User: Which surface of the target does this nanobody cover? The target is an acyl dehydratase from Acidimicrobiales.

Target sequence: MILTPIPASEVGPISRRSVALFGDAVGDHNPVHFDPEFARRAGLPDTVVHGPLTVALVVDRLVEEFGAERLLNIDVRLRGPVFPGDRLTVEPRAFGEADRGVAVCRANGDEVATAIVILAGDPDQ

Starting nanobody: QLQLVESGGGLVQAGGSMRLSCAASRNVFMHTTGWHRQAPGKQRELVAKIFFQLPEYADSVKGRFTISRDNTKNTVYLQMNSLKVEDTAVYYCAARASTTGKEYWGQGTQVTVSS

Co-folded model of the target and the binder:
């Protein structure tokens, strides 16, 4: 790895209240987010957190780490479902040569997101 | 940004089977993904869609077609059994983002069922 790794950190726990407020704010009323019985029929252990909410939380954590003026680009990719009550680990991960990134995992080790970050002062990519 | 590429179409005799694949350029676990088809002179119609482990099928294909998704390969499949001449159509892969409602479509793959 050529670039200094992003320090490890944590996001969450993600509350059911936050999920409800987010759904209302964006107008996403899919029952998979608020109806536990629907979620169980869909094969999920619980209602699922909106993908964009997970993205926002990861971005917020990275902005807290580096400050907005240093962050030139963040590419977050969702990999799996997140559930209310989850605490997510944000661990450094290289995804290619000269990449600076993180893997975002649930406590059980399930990877739910990855992000690649470009900071001011990084070598021209 | 989400690209969908279909494969697996072709010519098959009535009563035969065929499996279509749709490779997504990004993970689609939060999308409703599925297949539509358009026969000559007809409107495009839903064939099957899947959201997590909840599939839905058009009445005309129930019991004959099975939709599935492999999250490790970002691929949606349509297993088509007991094919009939009326199944002849261009089959399109589609994905719809749950929050924004944005739809993404493949270019389609031809399925021709001969008698």
């Amino acid at each position: 790895m050529i670039l200094t790794p992003i320090p490890a950190s944590e996001v969450g726990p993600i509350s059911r209240r936050s999920v409800a407020l987010f759904g209302d704010a964006v107008g996403d009323h899919n029952p998979v987010h608020f109806d536990p019985e629907f979620a169980r029929r869909a094969g999920l252990p619980d209602t699922v957190v909106h993908g964009p909410l997970t993205v926002a939380l990861v971005v917020d954590r990275l902005v807290e780490e580096f400050g907005a003026e240093r962050l030139l680009n963040i590419d977050v990719r969702l990999r799996g479902p997140v559930f209310p009550g989850d605490r997510l680990t944000v661990e450094p991960r290289a995804f290619g040569e000269a990449d600076r990134g993180v893997a975002v995992c649930r406590a059980n080790g399930d990877e739910v997101a990855t992000a690649i970050v470009i900071l001011a002062g990084d070598p021209d990519q | 940004q989400l690209q969908l590429v279909e494969s697996g179409g072709g010519l098959v005799q009535a009563g035969g089977s065929m499996r279509l694949s749709c490779a997504a350029s990004r993970n689609v676990f939060m999308h409703t993904t599925g297949w539509h088809r358009q026969a000559p002179g007809k409107q495009r119609e839903l064939v099957a869609k899947i959201f997590f482990q909840l599939p839905e099928y058009a009445d005309s294909v129930k019991g004959r077609f099975t939709i599935s998704r492999d999250n490790t390969k970002n691929t949606v499949y349509l297993q088509m059994n007991s094919l009939k001449v009326e199944d002849t159509a261009v089959y399109y892969c589609a994905a719809r983002a749950s929050t924004t409602g944005k739809e993404y479509w493949g270019q389609g793959t031809q399925v021709t069922v001969s008698s």

Advisor: It covers a largely nonpolar patch around target V32, F38, A42 and L44, the polar loop residues D28 and N30, and a strand running into a loop from R77 to P81. All structures and outcomes here are computed, not measured. Numbering is sequential along each chain and follows no antibody scheme.

User: Is the nanobody with F to Y at position 52 a better binder than the starting design?

Advisor: No, it is predicted to be poorer. Binder F52, in CDR2, rests against target V32, A42 and L44. The tyrosine version cannot be placed reliably, so contacts do not show why the added hydroxyl hurts in this sequence. The start remains the best design so far, and each step builds on whichever design holds that place.

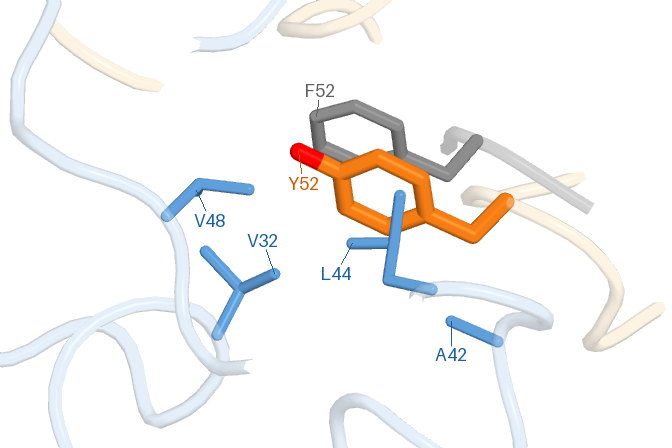
F to Y at position 52 near target V32, A42, L44 and V48, with the old side chain gray, the new one orange and target residues blue. Each close-up shows one of several predicted models, with close polar atoms joined by dashes; the description keeps to bonds found in a majority of the models.

User: After A to S at position 97, how well does it bind?

Advisor: Probably less well than before, the predictions say. Binder A97, in CDR3, has no lasting contact with the target, and the more polar serine leaves the binding mode uncertain. The contacts do not explain the loss.

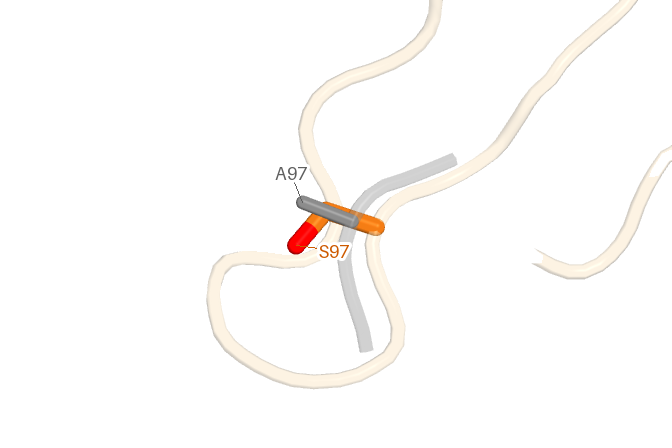
A to S at binder position 97, with no target residue near enough to draw.

User: Is F to I at position 29 a gain-of-affinity substitution?

Advisor: No, predicted affinity drops sharply. Binder F29, in CDR1, lies across target L78, R79, G80 and P81, while the isoleucine version finds no dependable fit. Glycine leaves the backbone exposed, and a flat ring plausibly covers it and the neighbouring proline better than a branched chain does.

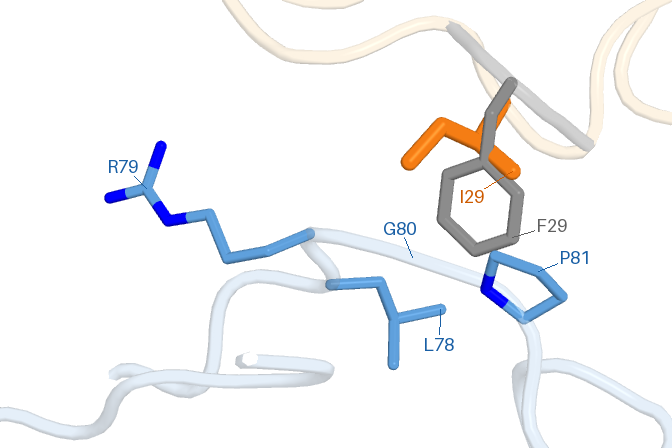
F to I at position 29, overlaid on the earlier pose beside target L78 to P81.

User: Does L to D at position 54 make a better binder than the best design so far?

Advisor: No, it is modelled as a poorer one. Binder L54, in CDR2, nestles against target F38, R41 and A42. Aspartate might seem to suit the arginine, but no clear complex emerges, perhaps because a short, charged group cannot replace the nonpolar contact.

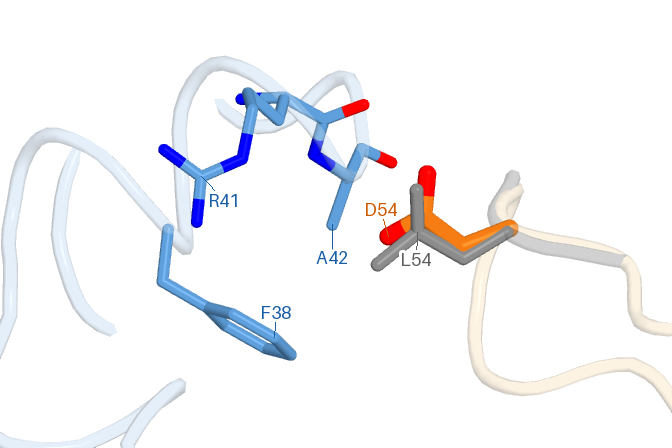
L to D at position 54, overlaid on the earlier pose beside target F38, R41 and A42.

User: After T to V at position 33, how well does it bind?

Advisor: Probably better, according to the predictions, so V33 is carried forward. Neither residue at this CDR1 position touches the target consistently, but binder M30 gains a contact with target H50. Exchanging a hydroxyl for a methyl may help indirectly, by settling the loop.

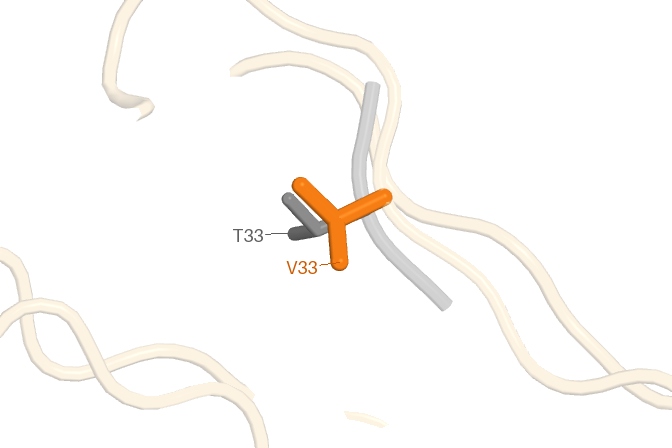
T to V at binder position 33, with no target residue near enough to draw.

User: Is L to E at position 54 a gain-of-affinity substitution?

Advisor: No, computed affinity falls steeply. Leucine's fit against target F38, R41 and A42 gives way to an uncertain placement. Glutamate reaches further than aspartate, yet the extra length apparently cannot make up for the lost hydrophobic surface.

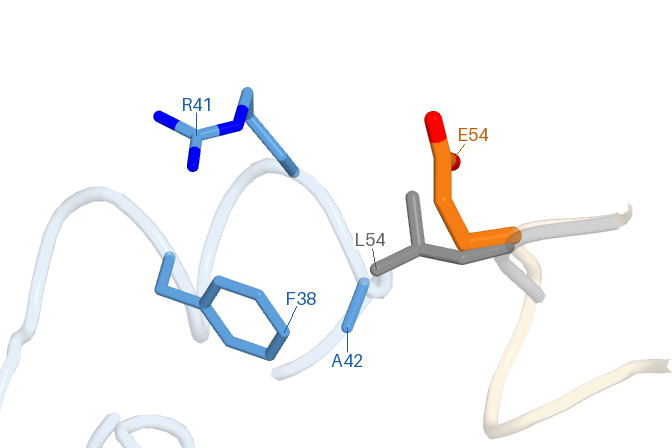
L to E at position 54, overlaid on the earlier pose beside target F38, R41 and A42.

User: Is the version with F to L at position 51 better than the best design so far?

Advisor: No, it is predicted to be a much poorer binder. Binder F51, in CDR2, meets target N30, V32 and F38, and the variant has no trustworthy pose. Leucine is also hydrophobic, which suggests that the ring's size or flatness matters.

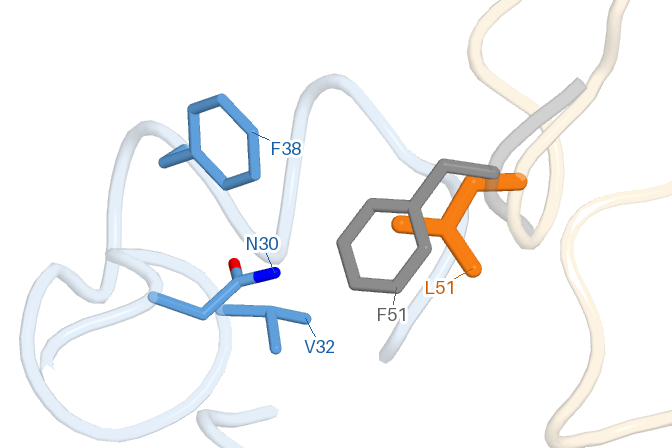
F to L at position 51, with target N30, V32 and F38.

User: After L to M at position 54, how well does it bind?

Advisor: It is expected to bind far less well. Methionine keeps the nonpolar character but yields no convincing arrangement on the target. Leucine's branched shape may be what suits target F38, R41 and A42.

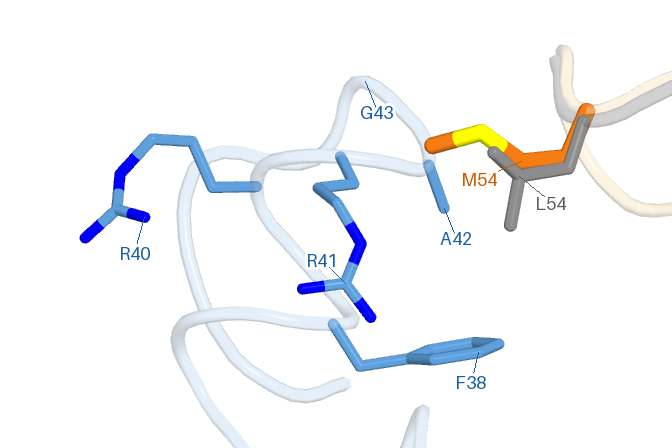
L to M at position 54, overlaid on the earlier pose beside target F38 and R40 to G43.

User: Does Q to L at position 53 raise affinity?

Advisor: No, it greatly reduces predicted affinity. Binder Q53, in CDR2, forms a hydrogen bond from its backbone to the backbone of target A42. Leucine could in principle keep that bond, yet the variant's position is unresolved. The bond alone does not explain this, though glutamine may help the loop hold its shape.

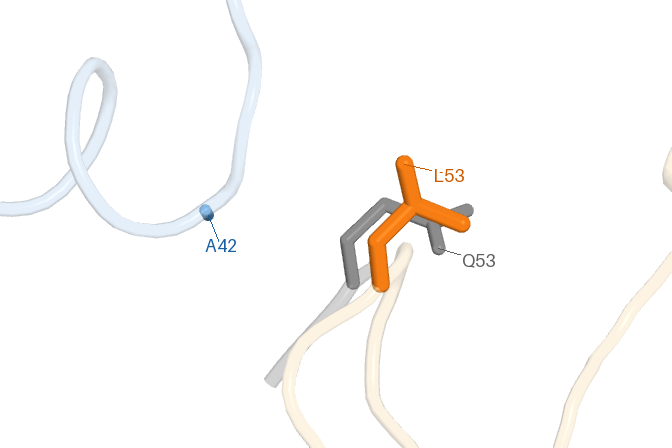
Q to L at position 53, overlaid on the earlier pose beside target A42.

User: Does S to Y at position 98 give a better binder than the best design so far?

Advisor: No, the prediction is for a far poorer one. Binder S98, in CDR3, only grazes target D28, N30 and H33. With tyrosine the complex is poorly defined, possibly because this polar corner lacks room for a large ring.

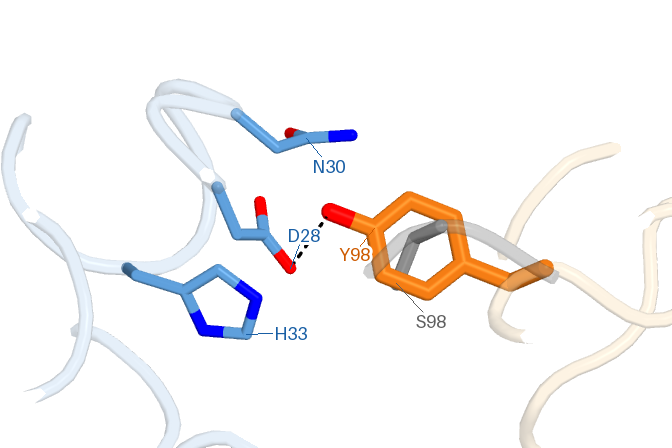
S to Y at position 98, with target D28, N30 and H33.

User: After F to R at position 29, how well does it bind?

Advisor: Probably much less well, going by the predictions, and with no settled binding mode. A flexible, charged chain seems a poor replacement for the ring lying on target L78 to P81. It would also bring positive charge near target R79.

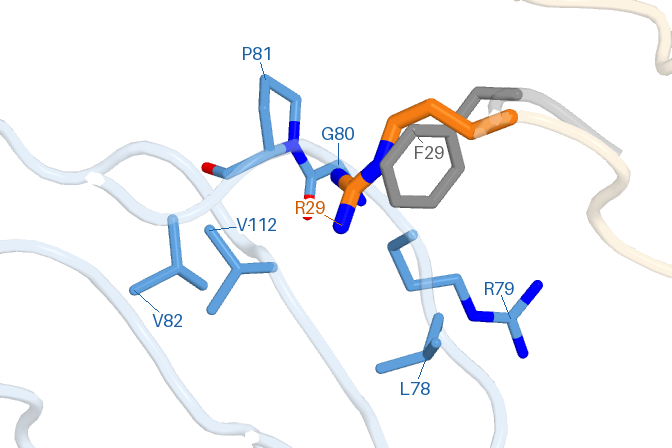
F to R at position 29, overlaid on the earlier pose beside target L78 to V82 and V112.

User: With binder V33 in place, is F to Y at position 52 a gain-of-affinity substitution?

Advisor: Yes, predicted affinity improves, and Y52 is kept. Tyrosine sits against target V32, A42 and L44 just as phenylalanine does, while binder M30 trades target H50 for L78. The same substitution loses in the starting design, which differs only at position 33, so its effect appears to depend on that residue. The contacts do not reveal how.

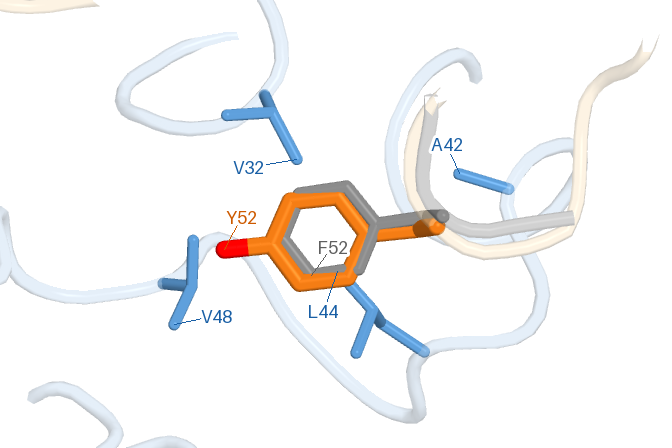
F to Y at position 52, with target V32, A42, L44 and V48.

User: Is the version with Y to M at position 52 better than the best design so far?

Advisor: No, it is computed to bind far more weakly and cannot be positioned with confidence. A slender methionine presumably covers target V32, A42 and L44 less fully than an aromatic ring.

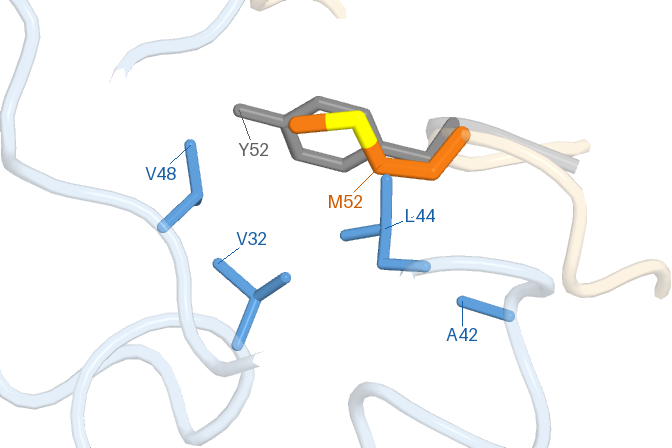
Y to M at position 52, with target V32, A42, L44 and V48.

User: After L to V at position 54, how well does it bind?

Advisor: It is expected to bind much less well, and its placement is unclear. Valine is branched but shorter, and may not span target F38, R41 and A42. Taken with the aspartate, glutamate and methionine results, this suggests the site needs leucine's length, shape and hydrophobicity together.

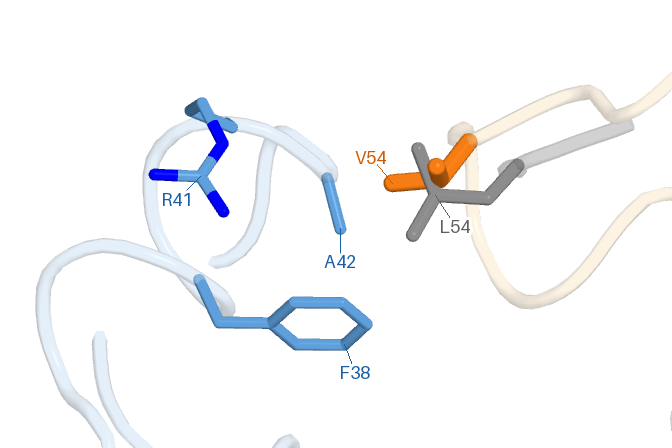
L to V at position 54, with target F38, R41 and A42.

User: Is Q to W at position 53 a gain-of-affinity substitution?

Advisor: No, modelled affinity falls a long way. There is no reliable structure to show whether the backbone bond to target A42 survives. Like leucine, tryptophan is more hydrophobic than glutamine and may disturb the turn that presents this bond.

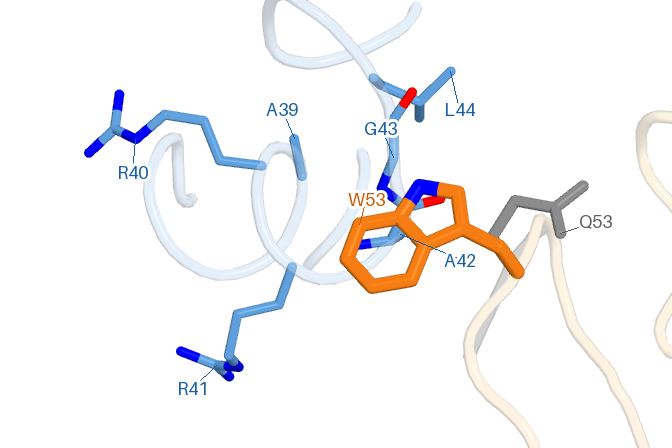
Q to W at position 53, overlaid on the earlier pose beside target A39 to L44.

User: Does M to D at position 30 make a better binder than the best design so far?

Advisor: Yes, it is predicted to be the better binder, so D30 joins V33 and Y52. Binder M30, in CDR1, leans on target L78, whereas aspartate only brushes it. That reduced contact does not explain the gain. A negative charge might ease repulsion between binder R26 and target R77, but no salt bridge from D30 appears.

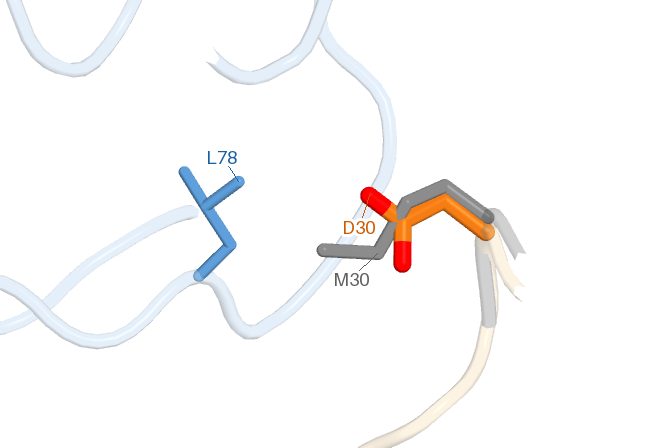
M to D at position 30, with target L78.

User: After F to L at position 29, how well does it bind?

Advisor: Probably far less well, by the predictions. Leucine still reaches target G80 and P81 but loses L78 and R79, and binder N27 loses its hydrogen bond to the backbone of target R79. In CDR3, binder S98 and the backbone of T99 gain hydrogen bonds to target D28, and T99 picks up target V26. These additions apparently cannot offset the reduced CDR1 contact.

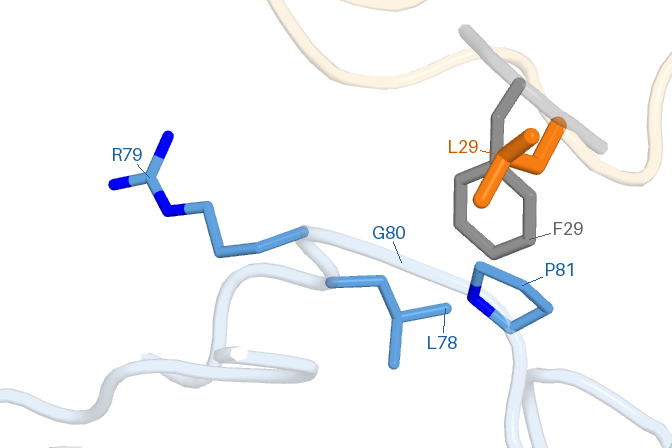
F to L at position 29, with target L78, R79, G80 and P81.

User: Does F to K at position 29 raise affinity?

Advisor: No, predicted affinity is much lower, and no credible pose replaces the ring's contact with target L78 to P81. Charge near target R79 may contribute, but uncharged isoleucine and leucine also lose heavily, so the missing ring is the likelier common cause.

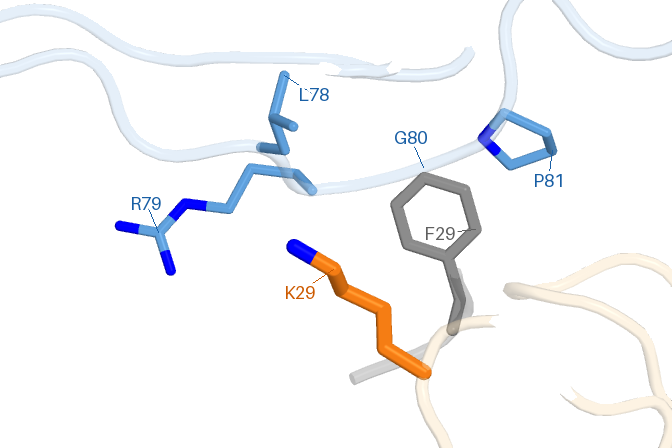
F to K at position 29, with target L78, R79, G80 and P81.

User: Is the version with N to D at position 27 better than the best design so far?

Advisor: No, they are predicted to be on par, and N27 stays. This binder CDR1 asparagine touches target R79 and hydrogen-bonds to its backbone. Aspartate stays in contact but exchanges that bond for a salt bridge with R79, seemingly an even trade.

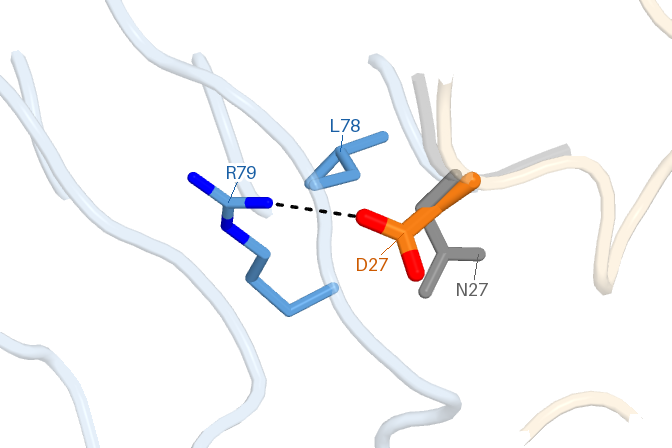
N to D at position 27, with target L78 and R79.

User: Which design comes out best overall?

Advisor: The one with T to V at position 33, F to Y at position 52 and M to D at position 30. It is predicted to bind far better than the start, and its interface is modelled with confidence.

Final sequence: QLQLVESGGGLVQAGGSMRLSCAASRNVFDHTVGWHRQAPGKQRELVAKIFYQLPEYADSVKGRFTISRDNTKNTVYLQMNSLKVEDTAVYYCAARASTTGKEYWGQGTQVTVSS

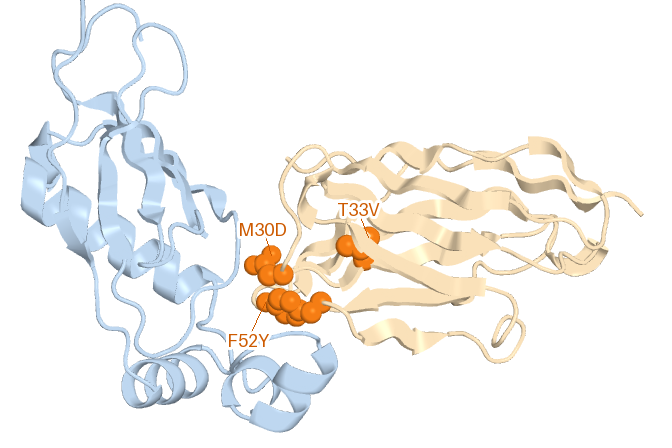
The whole final complex, with the target pale blue, the binder pale orange and the side chains that differ from the start as orange spheres.

User: What does this target want from a binder?

Advisor: The predictions favor closely fitted nonpolar side chains in two areas. In CDR1, phenylalanine at 29 covers target L78 to P81, with asparagine or aspartate at 27 engaging target R79. In CDR2, phenylalanine at 51, an aromatic ring at 52 and leucine at 54 cover the patch around target V32, F38, A42 and L44, while binder Q53 pairs its backbone with target A42. Binder T99 adds a hydrogen bond to target D28, though no step tests its importance.

They also favor valine at binder position 33, tyrosine at 52 once that valine is present, and aspartate at 30, for reasons the contacts leave open. They argue against aliphatic or positively charged residues at 29, removing the ring at 51 or 52, and large hydrophobic residues at 53. Also disfavored are serine at 97, a bulky ring at 98, and acidic, shorter or unbranched replacements for leucine at 54.